# Side-chain replacements in a nanobody against a bacterial pentapeptide repeat protein

The starting design is a nanobody that sits against the N-terminal region of a bacterial pentapeptide repeat-containing protein, using its three CDR loops and part of its framework. All structures and effects on binding here are computed rather than measured, and may be mistaken.

Target sequence: MSKFKEGPLVLMLRDGEVEQFNASTRKTETLDLSNANLRGADLRHVDLHKADLRGAYCHSADLRGVDLSQANLEGASFHRARVSGAYFPANVPGEEIKMSLELGTRIRCRPA

Starting nanobody: QVQLQESGGGLVQAGGSLRLSCAASGRLSSILFIGWFRKAPGKEREFVAAILLSTGKTYYADSVKGRFAFSRDNAKNTVYLQMNSLKPEDTAVYYCVAISVGRITPNSVYDAAYWGQGTQVTVSS

A model of the two together, with the target as the first chain:
Amino acid sequence: MSKFKEGPLVLMLRDGEVEQFNASTRKTETLDLSNANLRGADLRHVDLHKADLRGAYCHSADLRGVDLSQANLEGASFHRARVSGAYFPANVPGEEIKMSLELGTRIRCRPA
Amino acid sequence: QVQLQESGGGLVQAGGSLRLSCAASGRLSSILFIGWFRKAPGKEREFVAAILLSTGKTYYADSVKGRFAFSRDNAKNTVYLQMNSLKPEDTAVYYCVAISVGRITPNSVYDAAYWGQGTQVTVSS
Repeated sequence: MSKFKEGPLVLMLRDGEVEQFNASTRKTETLDLSNANLRGADLRHVDLHKADLRGAYCHSADLRGVDLSQANLEGASFHRARVSGAYFPANVPGEEIKMSLELGTRIRCRPA
Repeated sequence: QVQLQESGGGLVQAGGSLRLSCAASGRLSSILFIGWFRKAPGKEREFVAAILLSTGKTYYADSVKGRFAFSRDNAKNTVYLQMNSLKPEDTAVYYCVAISVGRITPNSVYDAAYWGQGTQVTVSS
């Protein structure tokens, strides 16, 4: 699948309307952002700790200080993202994260 | 439960216009968005436009921005999609969709929404 999904919730994030996004999603158990186009989004105030980010495009996204420790990052790309102080899942090796930040490669999680 | 009835589809030449209508009824108090999605043969369903009922803000897919205009008539619980400068690529079945609070994420909107039966829009070249 070569096309990222669009919808009003993703457009809220890309427009910087994080408070409305959080209000609209707060009753969901798992935040499904799989294959979402999150280019340039400020995600610092979105609760992503259990998010499904499989295949998400996080190019130039701001993830500083974000807790991703329980998120699913398989296939996500973080090219040029800001991640200082972020918590990454234990099943994602540091070299995978570095490669994705520098080269835009898609994350490969270690098997459980 | 929510019922949605679309109308206004049809055959039009490229460059032409159509106006889609969607009348909504039932329990609307929990509805967060009303909007339009479309399905073309060989393609996945795609978002077209939506209105956030609490604020009236409208959102458009990049492919239709500037050509399509969303509006609503609150007295009749009806939303409209004015489609101008139509292209053959706009050919699809257009679905009215109502999206409720507590059943949505960015990618679950297709699976957790109330859907109308769809109206065919065909744009000839």

Numbering is sequential along each chain and follows no antibody scheme. Binder F33, F47, A50, L52 and Y59 cover a helical target patch made of P8, L9, L11 and M12. Binder K57 forms salt bridges with target D15 and E17, binder L32 rests against target S24, and CDR3 reaches target L9 and the region around D32. Each candidate is compared with its parent sequence, the best design up to that point.

1. What does I104S do in CDR3? Predicted affinity is higher, and this candidate becomes the parent sequence. The isoleucine lies against target L9, whereas the serine only grazes target T30. Losing a hydrophobic contact does not itself explain a gain, but a small polar residue may let the loop settle differently.

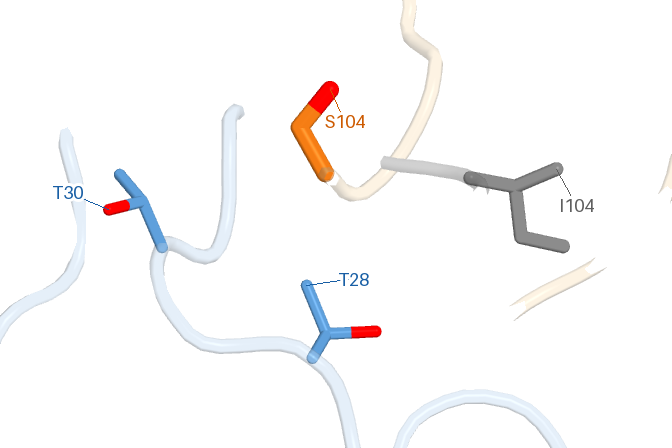
I104S with target T28 and T30, the old binder laid onto the new pose; the old side chain is gray, the new one orange and target residues blue. Dashes in these pictures mark polar contacts in a single prediction; the text counts only contacts that most of the models share.

2. How does T58V fare in CDR2? Predicted affinity is about the same, so the parent sequence stands. Neither residue keeps a lasting contact with the target, which may be why swapping a hydroxyl for a methyl matters little. Elsewhere, binder Y59 and V101 gain packing against target E17 and T28, while binder D62 loses a salt bridge to target R14.

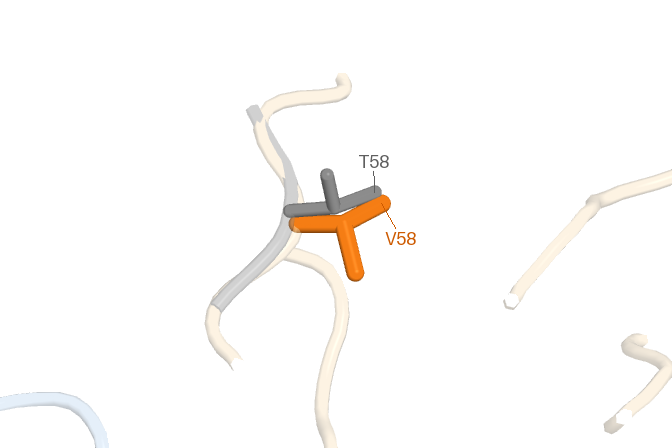
T58V, with no target residue near enough to draw.

3. What follows from V101G/T105L/P106S/Y110E, all in CDR3? The candidate has higher predicted affinity, and all four replacements carry forward. Binder L105 keeps threonine's backbone hydrogen bond with target T30, adds one with D32 and lays its side chain against L9. Binder S106 hydrogen-bonds to target D32, where the parent's proline only brushes L9. Binder G101 and E110 make little contact. The loop plausibly pairs better with the target's strand, though no single replacement can take the credit.

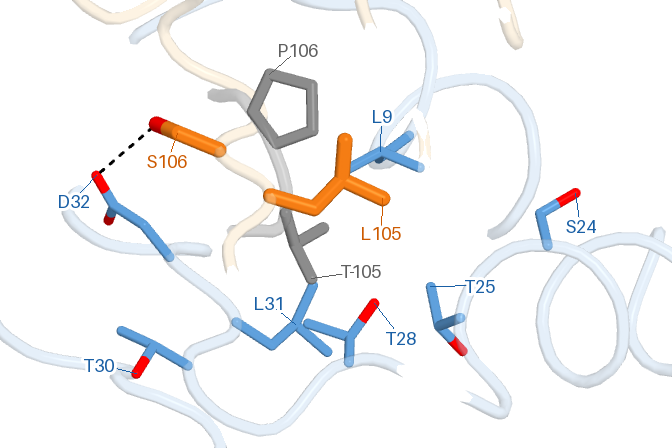
T105L and P106S with target L9, S24, T25, T28, T30, L31 and D32.

4. Does S108I in CDR3 make a difference? It lowers predicted affinity and is dropped. The serine lightly touches target K5 and D32, while the isoleucine presses against K5. These contacts do not explain the decline, although a branched hydrophobic group may be ill suited to such charged surroundings.

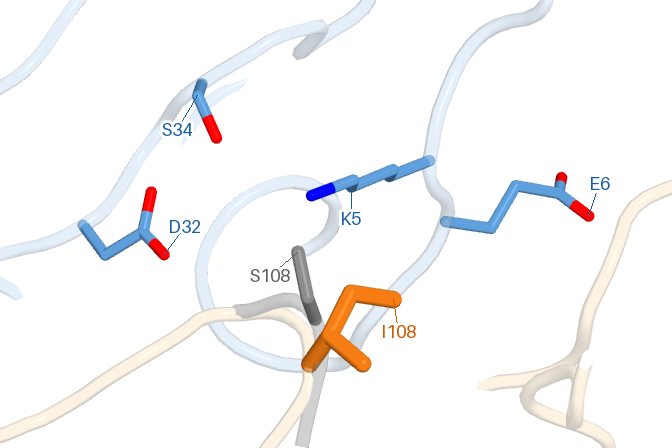
S108I beside target K5, E6, D32 and S34.

5. What happens with G102Y in CDR3? Predicted affinity is much lower, so glycine stays. Its backbone hydrogen bond to target T28 gives way to a glancing tyrosine contact with K27. Next door, binder R103 loses its packing against target E29 and its backbone bond with T30. The loop may need glycine's small size or flexibility to approach the strand.

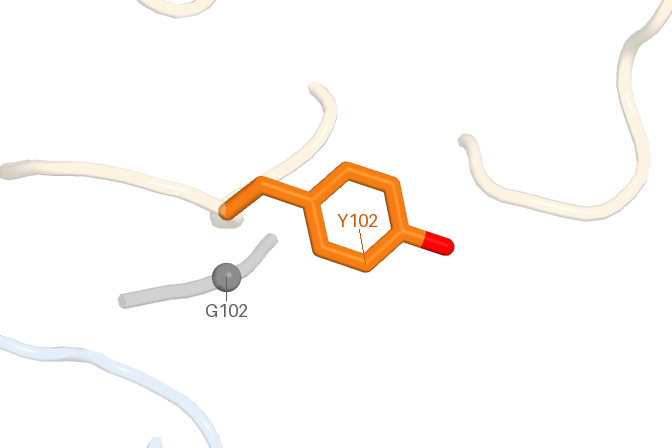
G102Y, with no target residue within drawing distance.

6. How does L32N/L105T/S106P/E110Y, a CDR1 replacement with three CDR3 reversions, compare? It comes out far lower in predicted affinity and is set aside. Binder positions 105 and 106 let go of target L9, T30 and D32, and binder N32 scarcely reaches target S24, although binder Y110 leans on target K5. Lost strand pairing is a likely cause, but the CDR1 effect cannot be separated from it.

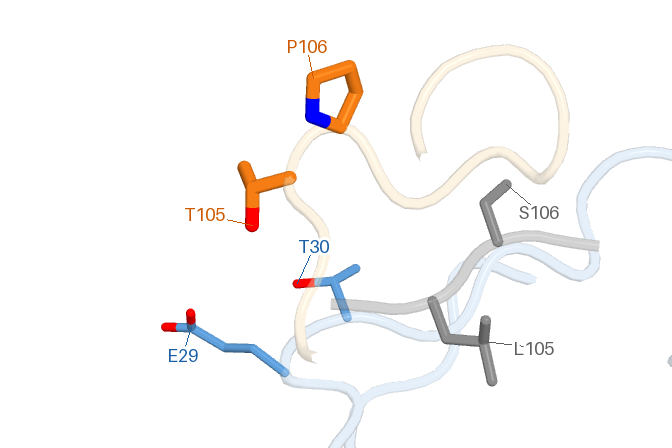
L105T and S106P with target E29 and T30, the old binder laid onto the new pose.

7. What is the effect of S100D in CDR3? Predicted affinity is higher, and D100 joins the parent sequence. Neither serine nor aspartate holds on to the target, so the effect is presumably indirect, perhaps through loop shape. Binder Y59 and V109 gain contact with target P8, and the salt bridge to target K5 passes from binder E44 to E110.

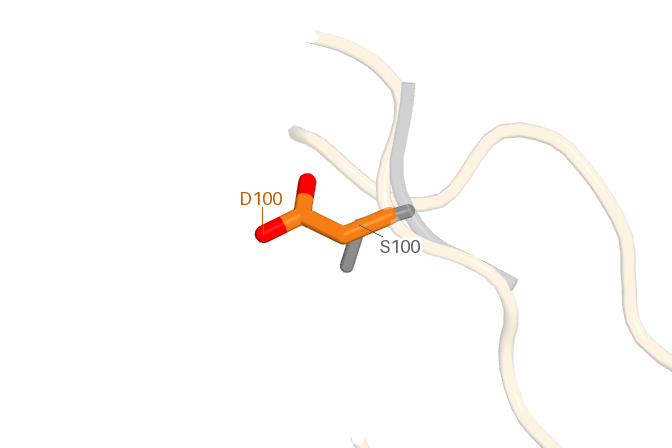
S100D, with no target residue close enough to show.

8. What does the reversion S104I do in this version of CDR3? Much lower predicted affinity results, and serine is retained. Isoleucine trades a faint contact with target T30 for packing against L9, but binder G102 and R103 lose their backbone hydrogen bonds to target T28 and E29. This suggests that accommodating the larger side chain pulls the neighbouring backbone out of position.

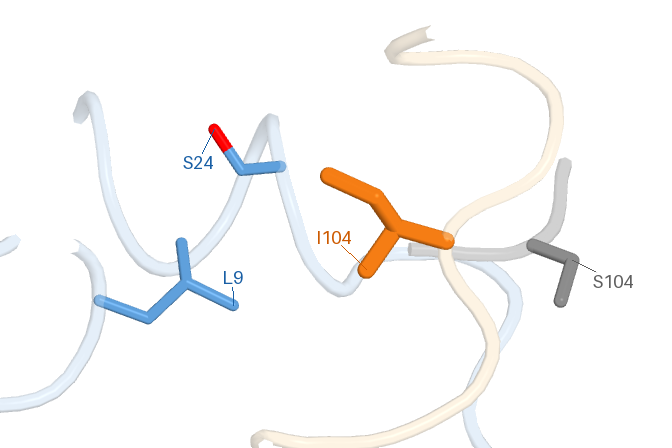
S104I with target L9 and S24, the old binder laid onto the new pose.

9. How does CDR1 respond to L32K? Predicted affinity is far lower, so leucine remains. Lysine keeps the contact with target S24 and even hydrogen-bonds to its backbone. Elsewhere, however, binder G102, V109 and E110 lose their respective interactions with target T28, P8 and K5. A charge at this position may disturb how CDR3 sits.

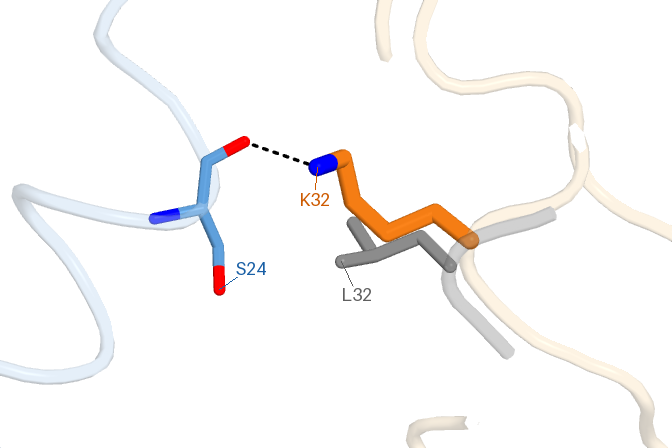
L32K next to target S24.

10. What comes of R103N/S104I/N107S/S108G in CDR3? This candidate is much lower in predicted affinity and goes no further. Binder N103 lacks arginine's salt bridge to target E29 and its backbone bonds with E29 and T30. Binder S107 bonds to the target backbone at S34, abandoning asparagine's bonds at K5, L9 and V10. Binder I104 meets target L9 and T28, while binder G108 hardly reaches target K5. S104I is costly alone, so the share of the others is uncertain.

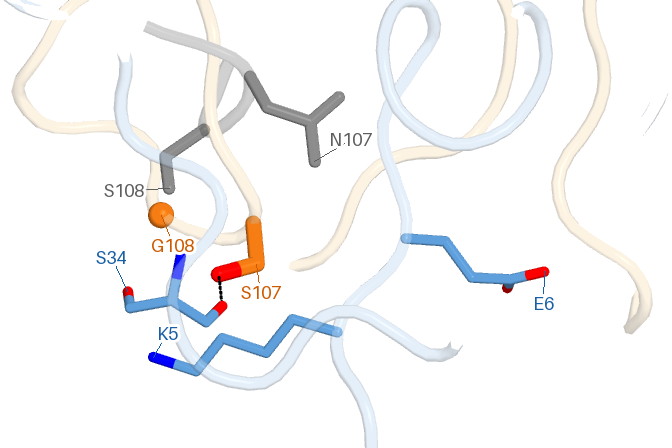
N107S and S108G with target K5, E6 and S34, the old binder laid onto the new pose.

11. What about L32Y/L52N/G102Y/S106T, spanning all three CDRs? Predicted affinity is far lower, and the parent sequence is kept. In the parent, these positions engage target S24, M12, Q20, T28 and D32. The candidate cannot be placed reliably on the target, so its contacts are unknown. G102Y, harmful by itself, could account for much of the loss.

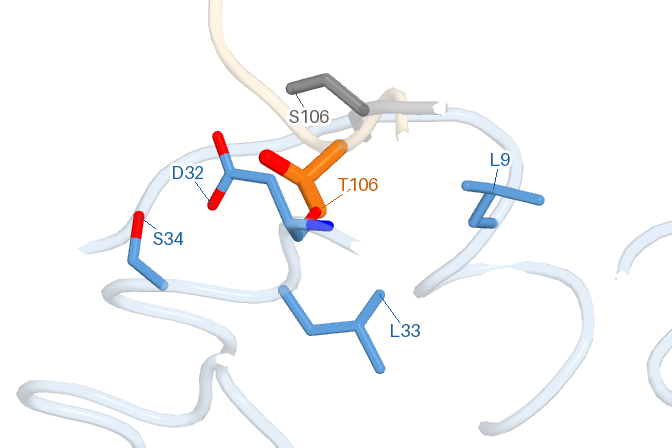
S106T with target L9, D32, L33 and S34, the candidate laid onto the earlier design's pose.

12. Where does N107I in CDR3 lead? It leads to much lower predicted affinity and is discarded. Isoleucine fits against target K5, V10, L33 and A36 and keeps the backbone pairing with D32. Its side chain, however, cannot reproduce asparagine's hydrogen bonds to the target backbone at K5, L9 and V10. Hydrophobic contact apparently does not compensate for leaving those polar groups without their partner.

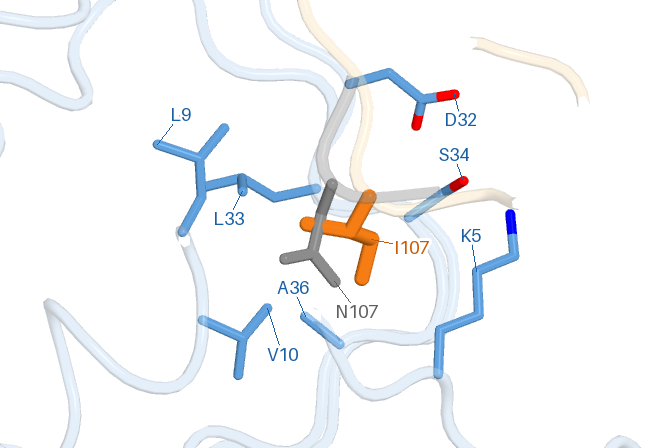
N107I among target K5, L9, V10, D32, L33, S34 and A36.

13. How does L105R in CDR3 turn out? Predicted affinity is far lower, so leucine stays. It nestles against target L9 and L31 while its backbone pairs with T30 and D32, whereas arginine merely lies against D32. Binder G102 and R103 also lose bonds to target T28 and E29. A hydrophobic anchor here seems to hold this stretch of the loop in register.

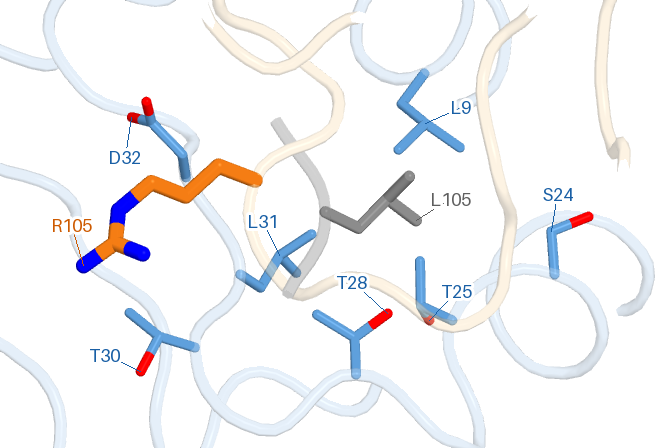
L105R with target L9, S24, T25, T28, T30, L31 and D32.

14. What does Y59K change in CDR2? It makes predicted affinity much lower and is not adopted. Tyrosine spreads across target P8, L11, M12 and E17 and hydrogen-bonds to E17. Lysine keeps the L11 and M12 contacts and forms salt bridges with target D15 and E17, but binder K57 loses its own bridge to D15. The new charge probably competes with its neighbour while sacrificing the ring's broad coverage.

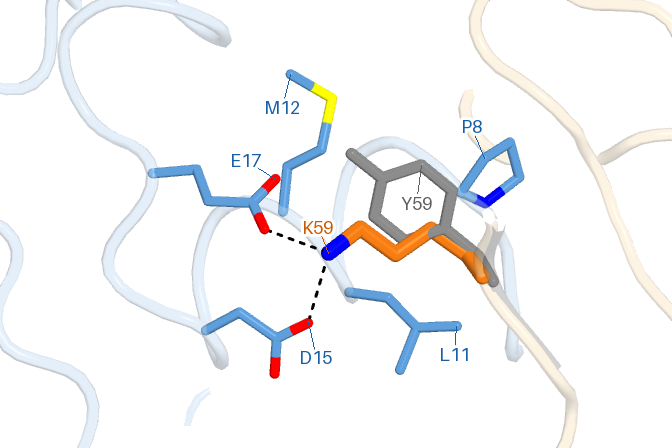
Y59K facing target P8, L11, M12, D15 and E17.

15. How does F33Y/S54A/Y59W/G102I, spread over the three CDRs, perform? Far lower predicted affinity leaves the parent sequence in place. In the parent, F33 and Y59 cover the target helix around P8 and M12, S54 skims target Q20, and G102 bonds to target T28. No dependable arrangement emerges for the candidate, so contacts cannot show which replacement is responsible.

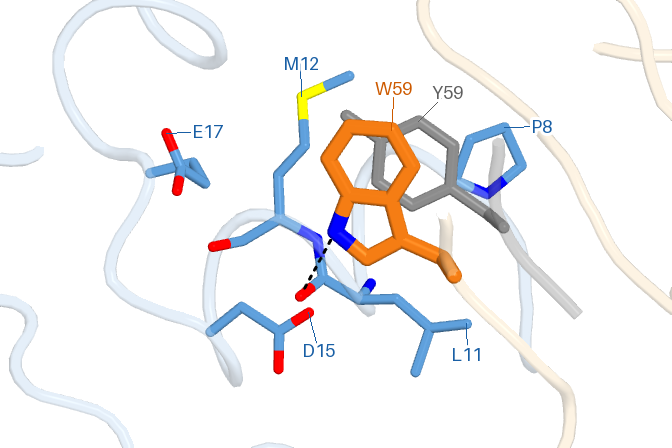
Y59W with target P8, L11, M12, D15 and E17.

16. Does S104A in CDR3 alter the prediction? Predicted affinity is lower, and serine is kept. Both residues only graze target T30, so direct contacts do not explain the result. Binder L105 gains target T28, but binder Y59 and V109 lose target P8, and binder S108 loses target K5. Since alanine and isoleucine both trail serine, polarity may matter here as well as size.

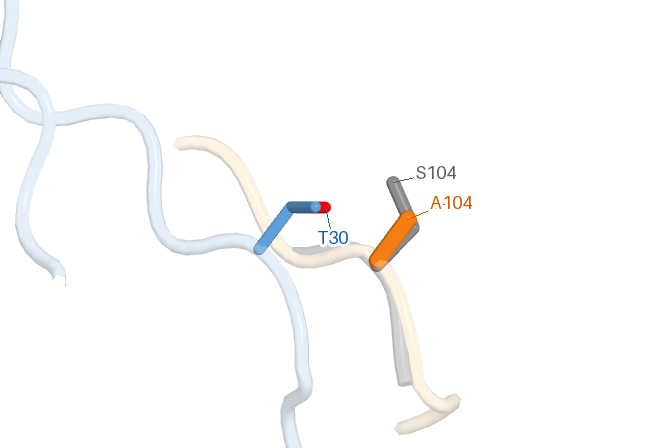
S104A near target T30.

17. What results from L32S/A50F/K57R/G102D, across all three CDRs? Predicted affinity is much lower, and none of these replacements is kept. Binder F50 still meets target P8, and binder R57 preserves the salt bridges to target D15 and E17. However, binder S32 loosens from target S24, D102 loses the bond to target T28, and R103 loses bonds to target E29 and T30. Positions 32 and 102 are the likelier causes, though neither replacement is tested alone.

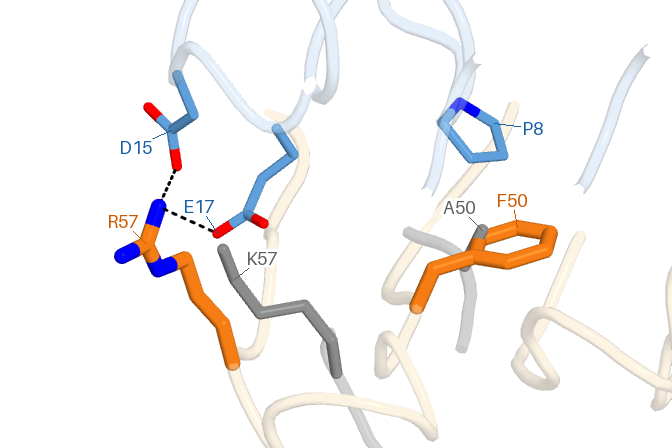
K57R and A50F with target P8, D15 and E17.

18. How does N107L fare in CDR3? Its predicted affinity is far lower, so asparagine remains. Leucine contacts target L9, V10, L33 and A36 and retains the backbone pairing with D32, but the amide's hydrogen bonds to the target backbone vanish. The parallel with isoleucine suggests that the missing polar group matters more than side-chain shape.

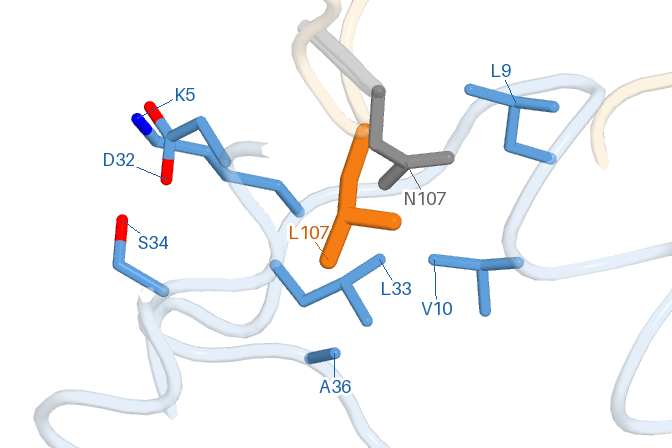
N107L among target K5, L9, V10, D32, L33, S34 and A36.

19. What does K57I do in CDR2? Predicted affinity is lower, and the parent sequence is unchanged. Lysine's salt bridges to target D15 and E17 disappear, leaving only a light touch on E17. This acidic spot appears to favor a positively charged partner.

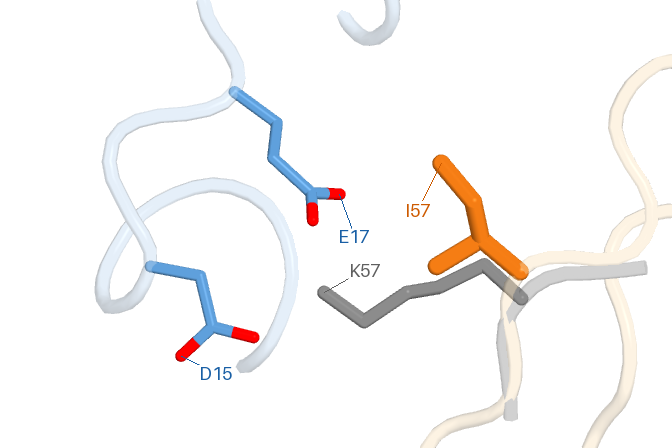
K57I beside target D15 and E17.

The best design overall is candidate 7, which carries S100D/V101G/I104S/T105L/P106S/Y110E. Its predicted affinity is much higher than that of the starting design, and its interface is modelled with confidence.

Final nanobody: QVQLQESGGGLVQAGGSLRLSCAASGRLSSILFIGWFRKAPGKEREFVAAILLSTGKTYYADSVKGRFAFSRDNAKNTVYLQMNSLKPEDTAVYYCVAIDGGRSLSNSVEDAAYWGQGTQVTVSS

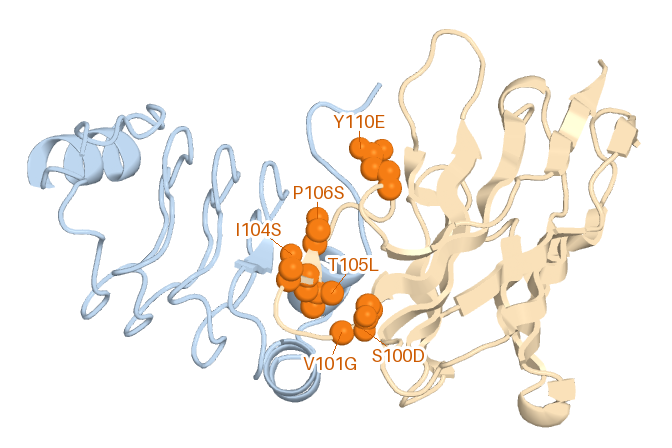
The whole final complex, with the target pale blue, the binder pale orange and side chains that differ from the start as orange spheres.

The predictions favor a binder that covers the target's P8 to M12 helix and runs CDR3 along its T30 to D32 strand. Over the helix, the binder's aromatic F33, F47 and Y59 supply broad contact, helped by A50 and L52, although only Y59 is tested alone. Nearby, the predictions prefer a positive charge at binder position 57, facing target D15 and E17, and leucine at binder position 32, against target S24.

In CDR3, they favor glycine at 102, a small polar serine at 104, a hydrophobic leucine at 105 and an asparagine at 107 that bonds to the target backbone. Binder R103, S106 and E110 offer polar partners to target E29, D32 and K5, while binder D100 seems to help indirectly. The binder changes to avoid are bulk at 102, positive charge at 32, 59 or 105, and nonpolar replacements at 57, 104, 107 or 108. An added side-chain contact is a poor trade in these predictions when it costs the hydrogen bonds that hold CDR3 against the target.